# Fitting an antibody to a loop-rich face of a p24 protein

How can an antibody grip a surface that mixes exposed hydrophobic side chains, scattered charges and open loop backbone? It must cover the greasy parts while giving a partner to each polar group it buries. That was the problem posed by this site on an archaeal Emp24/gp25L/p24 family protein, possibly a single domain of it.

Target: MIKIRYDAESVEDFIRFRIYISGRSGPQDAKVSAVLNLRSGKEYVFMPDVTYPDINTAYPEKSINYLTHIGKGEYQFFFCPGDERPVKLRVLASVDDVVTDISFRLNQ

Starting antibody Fv: VH: EVQLVESGGGLVQPGGSLRLSCAASGFKSLGLWMHWVRQATGKGLEWVSGIEIQGKTGYPDSVKGRFTISRENAKNSLYLQMNSLRAGDTAVYYCARITPSSKSRNQIREVWGQGTTVTVSS VL: DIQMTQSPSTLSASVGDRVTITCRASQSISNYLAWYQQKPGKAPKLLIYKASTLQSGVPSRFSGSGSGTEFTLTISSLQPDDFATYYCKQYYGLVTFGQGTKVEIK

All structures and binding effects here were computed, and none was measured. Numbering runs sequentially along each chain. Antibody residues are marked heavy or light, and unmarked residues belong to the target.

## 1. Heavy R105E + light L94Y

This pair was predicted to be harmless, with no real gain, so the starting design remained the running best. Heavy Arg105, in CDR-H3, had hydrogen-bonded to Tyr44 and the Pro81 backbone while sitting near the like charge of Lys42. Glutamate removed that repulsion along with the bonds. In CDR-L3, light Tyr94 added a hydrogen bond to Asp54 and contact with Ile55. Gains and losses may have cancelled.

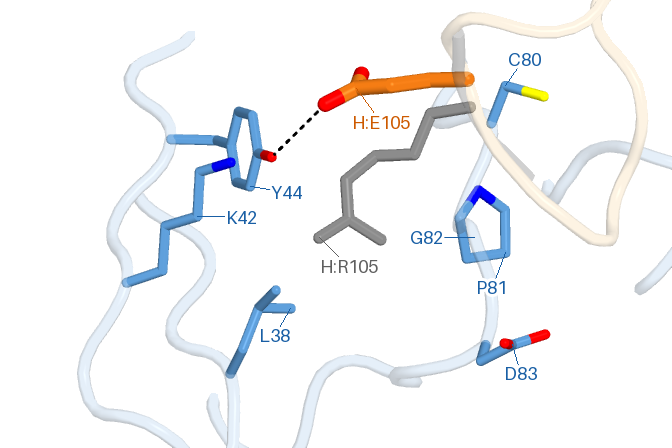
Heavy R105E near Lys42, Tyr44 and Pro81, with the old side chain gray, the new one orange and target residues blue. Each close-up shows one of several predicted models, with close polar atoms joined by dashes; the text counts only contacts that most of the models share.

## 2. Heavy L32T + heavy R97P

The prediction here was severely harmful. Heavy Leu32, in CDR-H1, had covered Phe14, Ile64 and Cys80, whereas the smaller, more polar threonine reached only Phe14. Heavy Arg97 had merely grazed Glu12, but proline could have distorted the base of CDR-H3. The antibody shifted on the target, and either substitution might have been responsible.

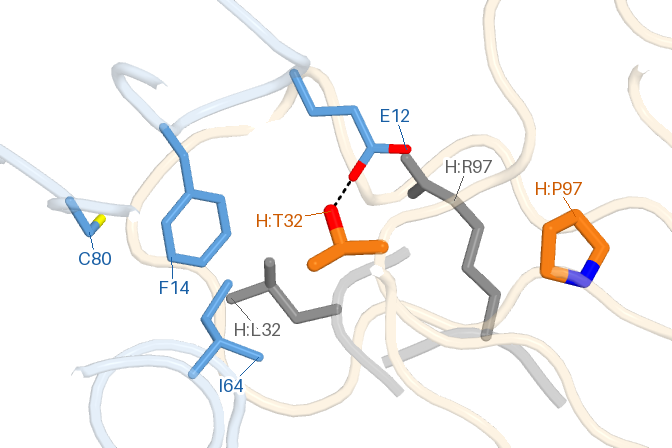
Heavy L32T + heavy R97P with Glu12, Phe14, Ile64 and Cys80.

## 3. Heavy E52D + heavy N106Y

These substitutions were predicted to be helpful and were carried forward. In CDR-H2, the shorter heavy Asp52 kept the hydrogen bond to Tyr66 and the contact with Ile55. Heavy Asn106 had hardly reached Pro60, but tyrosine rested against it and hydrogen-bonded to Tyr44. An aromatic ring suits proline's nonpolar face, which offers a plausible explanation, although neither substitution was tested alone.

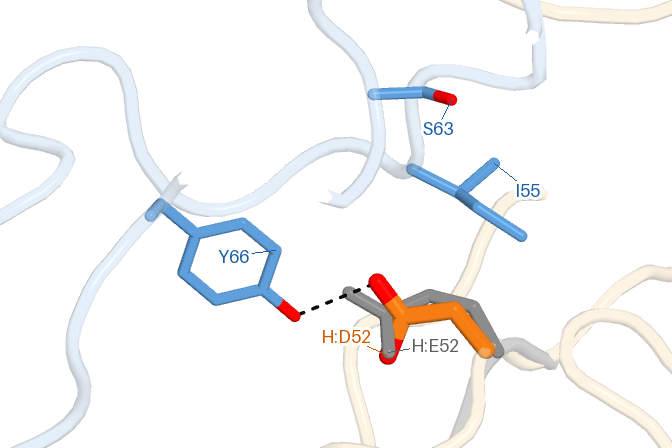
Heavy E52D beside Ile55, Ser63 and Tyr66.

## 4. Heavy S29Y + heavy E110D

Against the new running best, this variant was predicted to be harmful. Heavy Ser29, in CDR-H1, had hydrogen-bonded to Glu12, while tyrosine lay against Val11 and bonded to Arg16. Heavy residue 110 made no lasting target contact in either form. Farther away, light Tyr32 lost its bond to Glu61, and light Gly93 its backbone pairing with Thr57, suggesting an indirect cost.

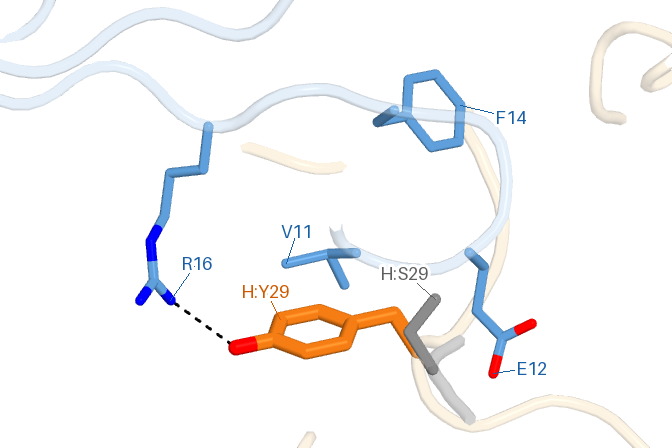
Heavy S29Y among Val11, Glu12, Phe14 and Arg16.

## 5. Heavy I98T + heavy E110D

A harmful effect was predicted for this pair. Neither CDR-H3 position held on to the target before or after, so direct contacts did not explain it. Light Gly93 again lost its backbone pairing with Thr57. Heavy E110D, shared with the previous variant, may have altered how the loop was supported.

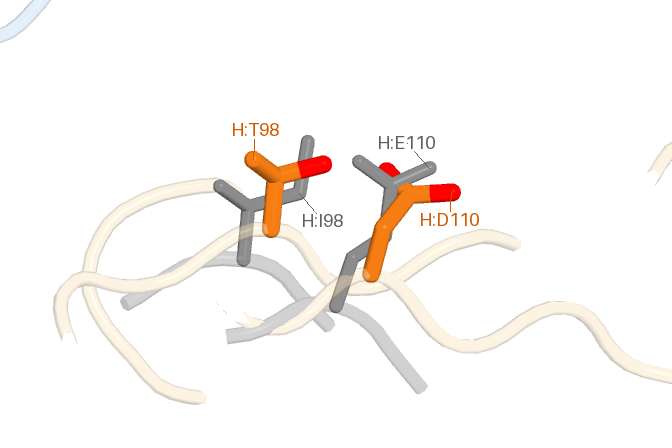
Heavy I98T + heavy E110D, with no target residue near enough to draw.

## 6. Heavy L32F + heavy T57K

Together these were predicted to be harmful. Heavy Phe32 kept Phe14 and Ile64 and reached Pro60, but gave up leucine's contacts with Tyr59 and Cys80. In CDR-H2, heavy Lys57 lost the backbone hydrogen bond that threonine had made with Ile55. A rigid ring may have fitted the hydrophobic patch poorly, though the lost bond could matter just as much.

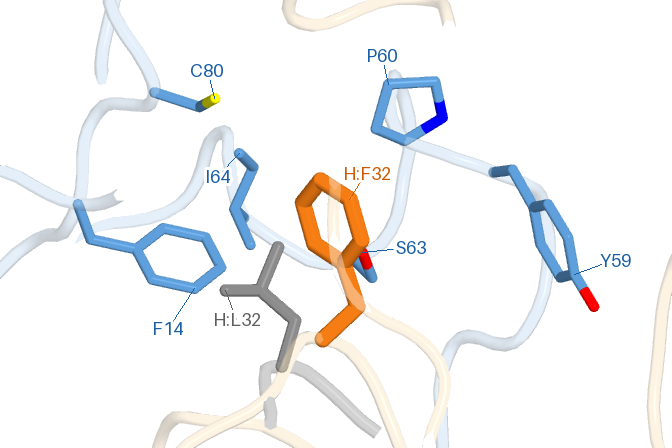
Heavy L32F with Phe14, Tyr59, Pro60, Ile64 and Cys80.

## 7. Heavy S29Y + light Y92D

This variant was predicted to be helpful and became the running best. Heavy Tyr29 again covered Val11, now with its backbone bonded to Glu12. In CDR-L3, light Tyr92 had only brushed Asn56 and Ala58, whereas aspartate formed a salt bridge with Lys62. Since heavy S29Y had also appeared in variant 4, that charge pairing was the likelier source of the gain.

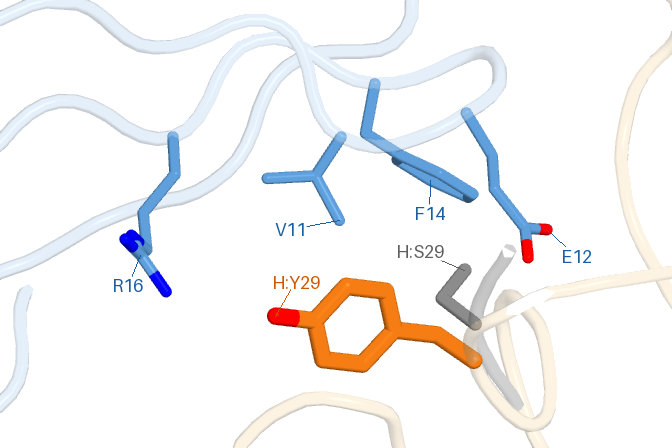
Heavy S29Y near Val11, Glu12, Phe14 and Arg16.

## 8. Heavy W33I + heavy Q107Y

The combination was predicted to be harmful. Heavy Trp33, in CDR-H1, had spanned Ile55, Thr57, Tyr59 and Ser63, and isoleucine retained just Thr57. Heavy residue 107 had no persistent target contact as either glutamine or tyrosine. Heavy Lys28 and heavy Arg97 also let go of Glu12. The cost could have come from the smaller side chain or from crowding by the new ring in CDR-H3.

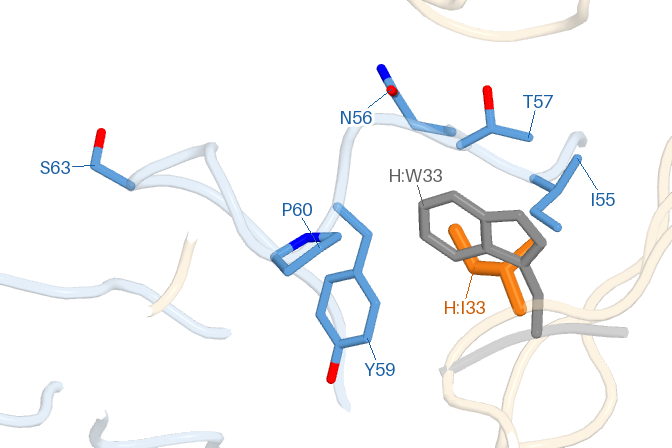
Heavy W33I beside Ile55, Thr57, Tyr59 and Ser63.

## 9. Heavy P100L + light Y32H

These two were also predicted to be harmful. Heavy Pro100 had nestled against Phe14, Tyr59 and Cys80, while leucine moved away from both aromatics and toward Pro60. In CDR-L1, light His32 kept Ala58 but lost tyrosine's hydrogen bond to Glu61. Proline may have held CDR-H3 in shape, and histidine was probably too short to reach the acid.

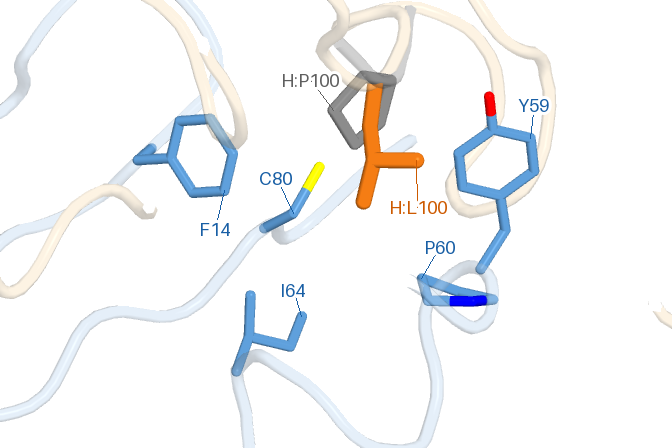
Heavy P100L with Phe14, Tyr59, Pro60 and Cys80.

## 10. Heavy T99P + heavy R105K

This pair was predicted to be very harmful. In the running best, heavy Arg105 lay against Tyr44, Phe79 and Cys80 and bonded to the Cys80 backbone. Lysine kept the charge but none of those contacts, and ended up near the positive Arg85. It lacks arginine's flat, hydrogen-bonding guanidinium group. However, heavy Pro99, replacing a threonine that had skimmed Phe14, could itself have bent the loop.

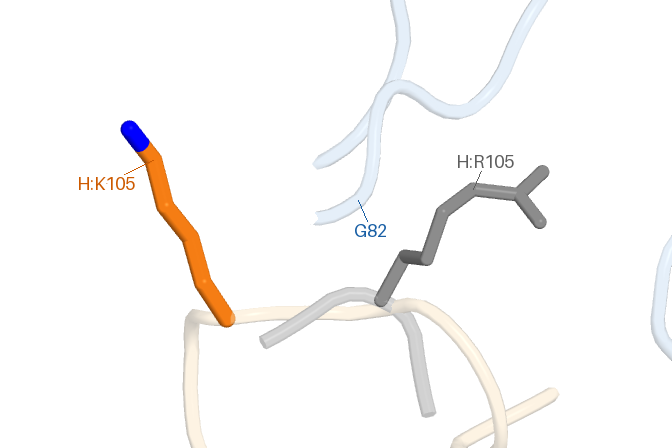
Heavy R105K near Gly82, with the old antibody laid onto the new pose.

## 11. Heavy S101W + light Y32H

Substantial harm was predicted here. Heavy Ser101 had sat loosely near Cys80 and Gly82, while tryptophan pressed against Pro60 and Glu61. Light His32 again lacked the bond to Glu61, and heavy Tyr106 lost its bond to Tyr44. The penalty exceeded that of variant 9, which shared the histidine, hinting that the bulky indole disturbed CDR-H3.

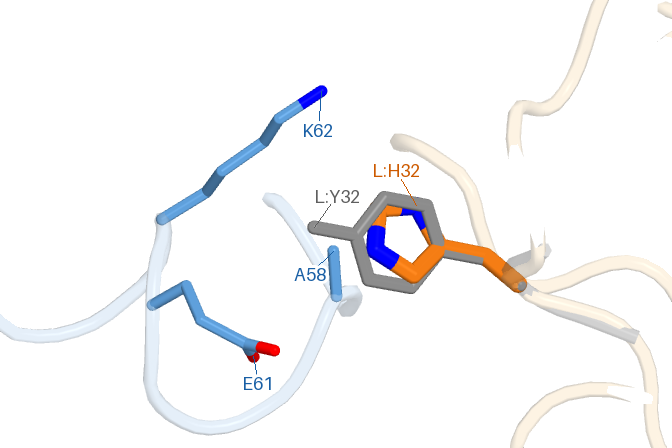
Light Y32H near Ala58, Glu61 and Lys62, with the old antibody laid onto the new pose.

## 12. Heavy R105G + light V95L

The predicted effect was strongly harmful. Glycine abandoned heavy Arg105's contacts with Tyr44, Tyr59, Phe79 and Cys80, and probably loosened the loop. Light residue 95 touched Thr57 as either valine or leucine, so removing the arginine was the more likely cause.

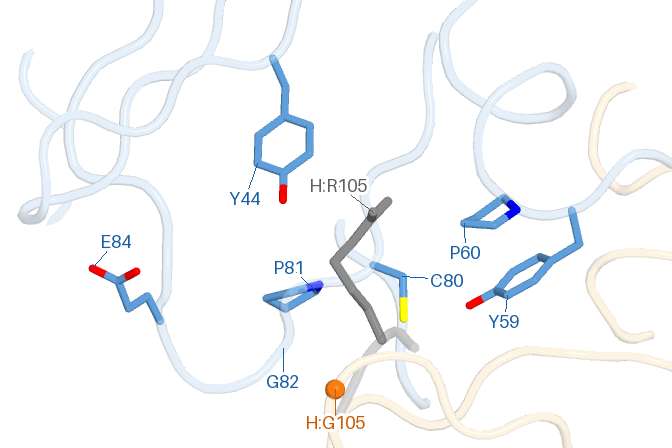
Heavy R105G with Tyr44, Tyr59, Cys80 and Gly82.

## 13. Heavy Y29W + heavy I51V

This variant was predicted to be harmless but no improvement, and was not kept. Heavy Trp29 preserved the backbone bond to Glu12 while losing tyrosine's contact with Val11. Heavy residue 51 stayed at the fringe of Ile55. Heavy Lys28 traded its bond to Glu12 for a salt bridge with Asp13, so this edge seemed able to rearrange cheaply.

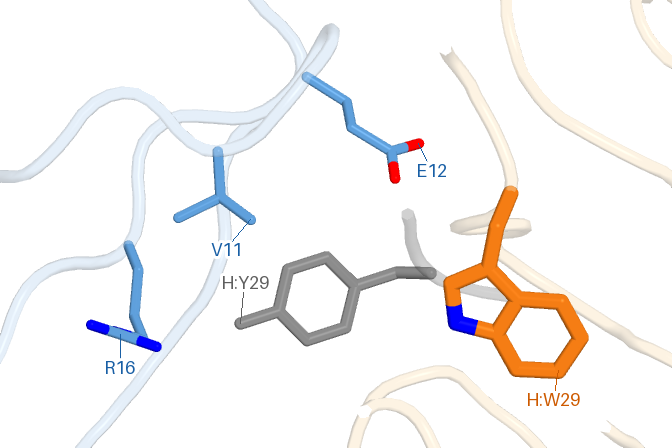
Heavy Y29W beside Val11, Glu12 and Arg16.

## 14. Heavy Y29W + heavy R105Y

With this pairing, the prediction was sharply harmful. Heavy Trp29 behaved as before. Heavy Tyr105 still touched Tyr44 and Cys80, but lost Phe79 and the hydrogen bonds to Tyr59 and Cys80. Because the tryptophan had just been tolerated, the evidence pointed to heavy R105Y. Arginine apparently mattered in this arrangement, even though glutamate had been tolerated in the starting design alongside light L94Y.

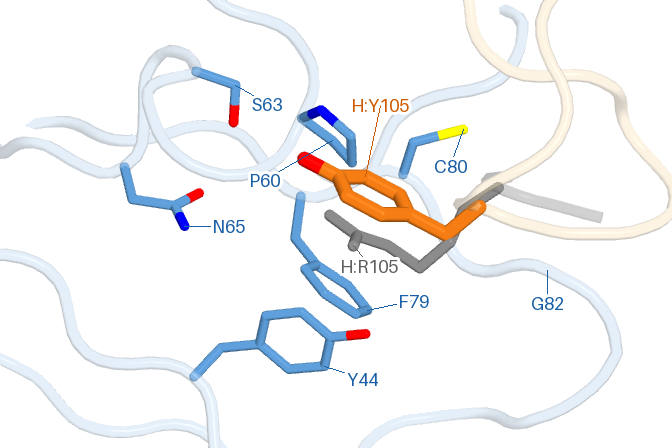
Heavy R105Y with Tyr44, Pro60, Phe79 and Cys80.

## 15. Heavy W33I + heavy I98T

This pair was predicted to be helpful and became the running best. Heavy Ile33 again kept only Thr57 of tryptophan's partners, and heavy residue 98 remained clear of the target. Heavy Lys56 gained contact with Asp49, while heavy Arg97 lost its salt bridge to Glu12. These contacts did not explain the gain. Each substitution had appeared in a harmful variant, so either their earlier partners were at fault or their effects depended on context.

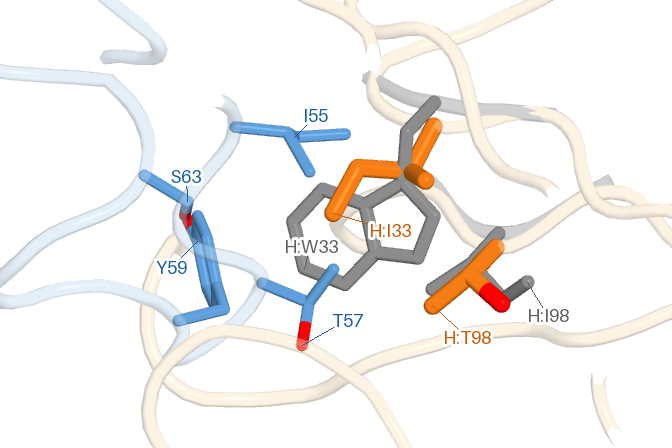
Heavy W33I with Ile55, Thr57, Tyr59 and Ser63.

## What the predictions favored

The best design overall came from variant 15 and carried heavy S29Y + W33I + E52D + I98T + N106Y, together with light Y92D. It was predicted to be far better than the start, with a confidently modelled interface.

Final design: VH: EVQLVESGGGLVQPGGSLRLSCAASGFKYLGLIMHWVRQATGKGLEWVSGIDIQGKTGYPDSVKGRFTISRENAKNSLYLQMNSLRAGDTAVYYCARTTPSSKSRYQIREVWGQGTTVTVSS VL: DIQMTQSPSTLSASVGDRVTITCRASQSISNYLAWYQQKPGKAPKLLIYKASTLQSGVPSRFSGSGSGTEFTLTISSLQPDDFATYYCKQYDGLVTFGQGTKVEIK

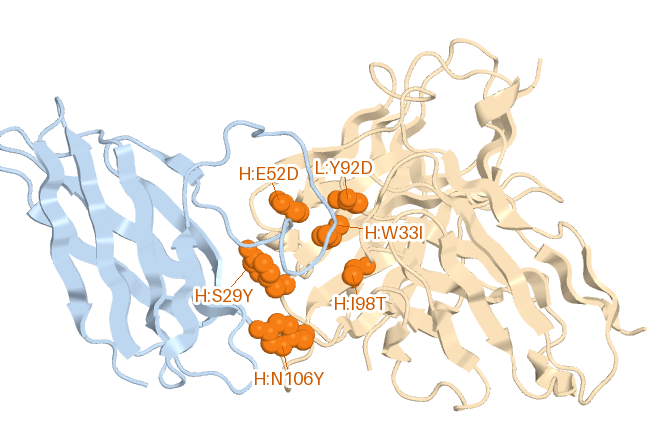
The final complex, with the target pale blue, the antibody pale orange and side chains that differ from the start as orange spheres.

The predictions favored compact nonpolar side chains, heavy Leu32 and heavy Pro100, over the patch formed by Phe14, Tyr59, Ile64 and Cys80. Beside it, they favored heavy Arg105 against Tyr44 and Cys80, with heavy Tyr106 over Pro60. The loop around Ile55, Thr57 and Ala58 was held by backbone hydrogen bonds from heavy Thr57, light Tyr91 and light Gly93. Heavy Asp52 and heavy Gln54 supplied polar partners for Tyr66.

Around the rim, the favored design matched charges, with heavy Lys56 at Asp49, light Lys50 at Glu61 and light Asp92 at Lys62. Light Tyr32 added a hydrogen bond to Glu61. Heavy position 29 accepted either aromatic tried, and heavy position 33 did not need a large ring.

The predictions disfavored variants that put new prolines or a tryptophan into CDR-H3, replaced heavy Leu32, shortened light Tyr32 or heavy Glu110, or removed heavy Arg105 once heavy Tyr106 was in place. Because every substitution came with a partner, each of these preferences remains an inference.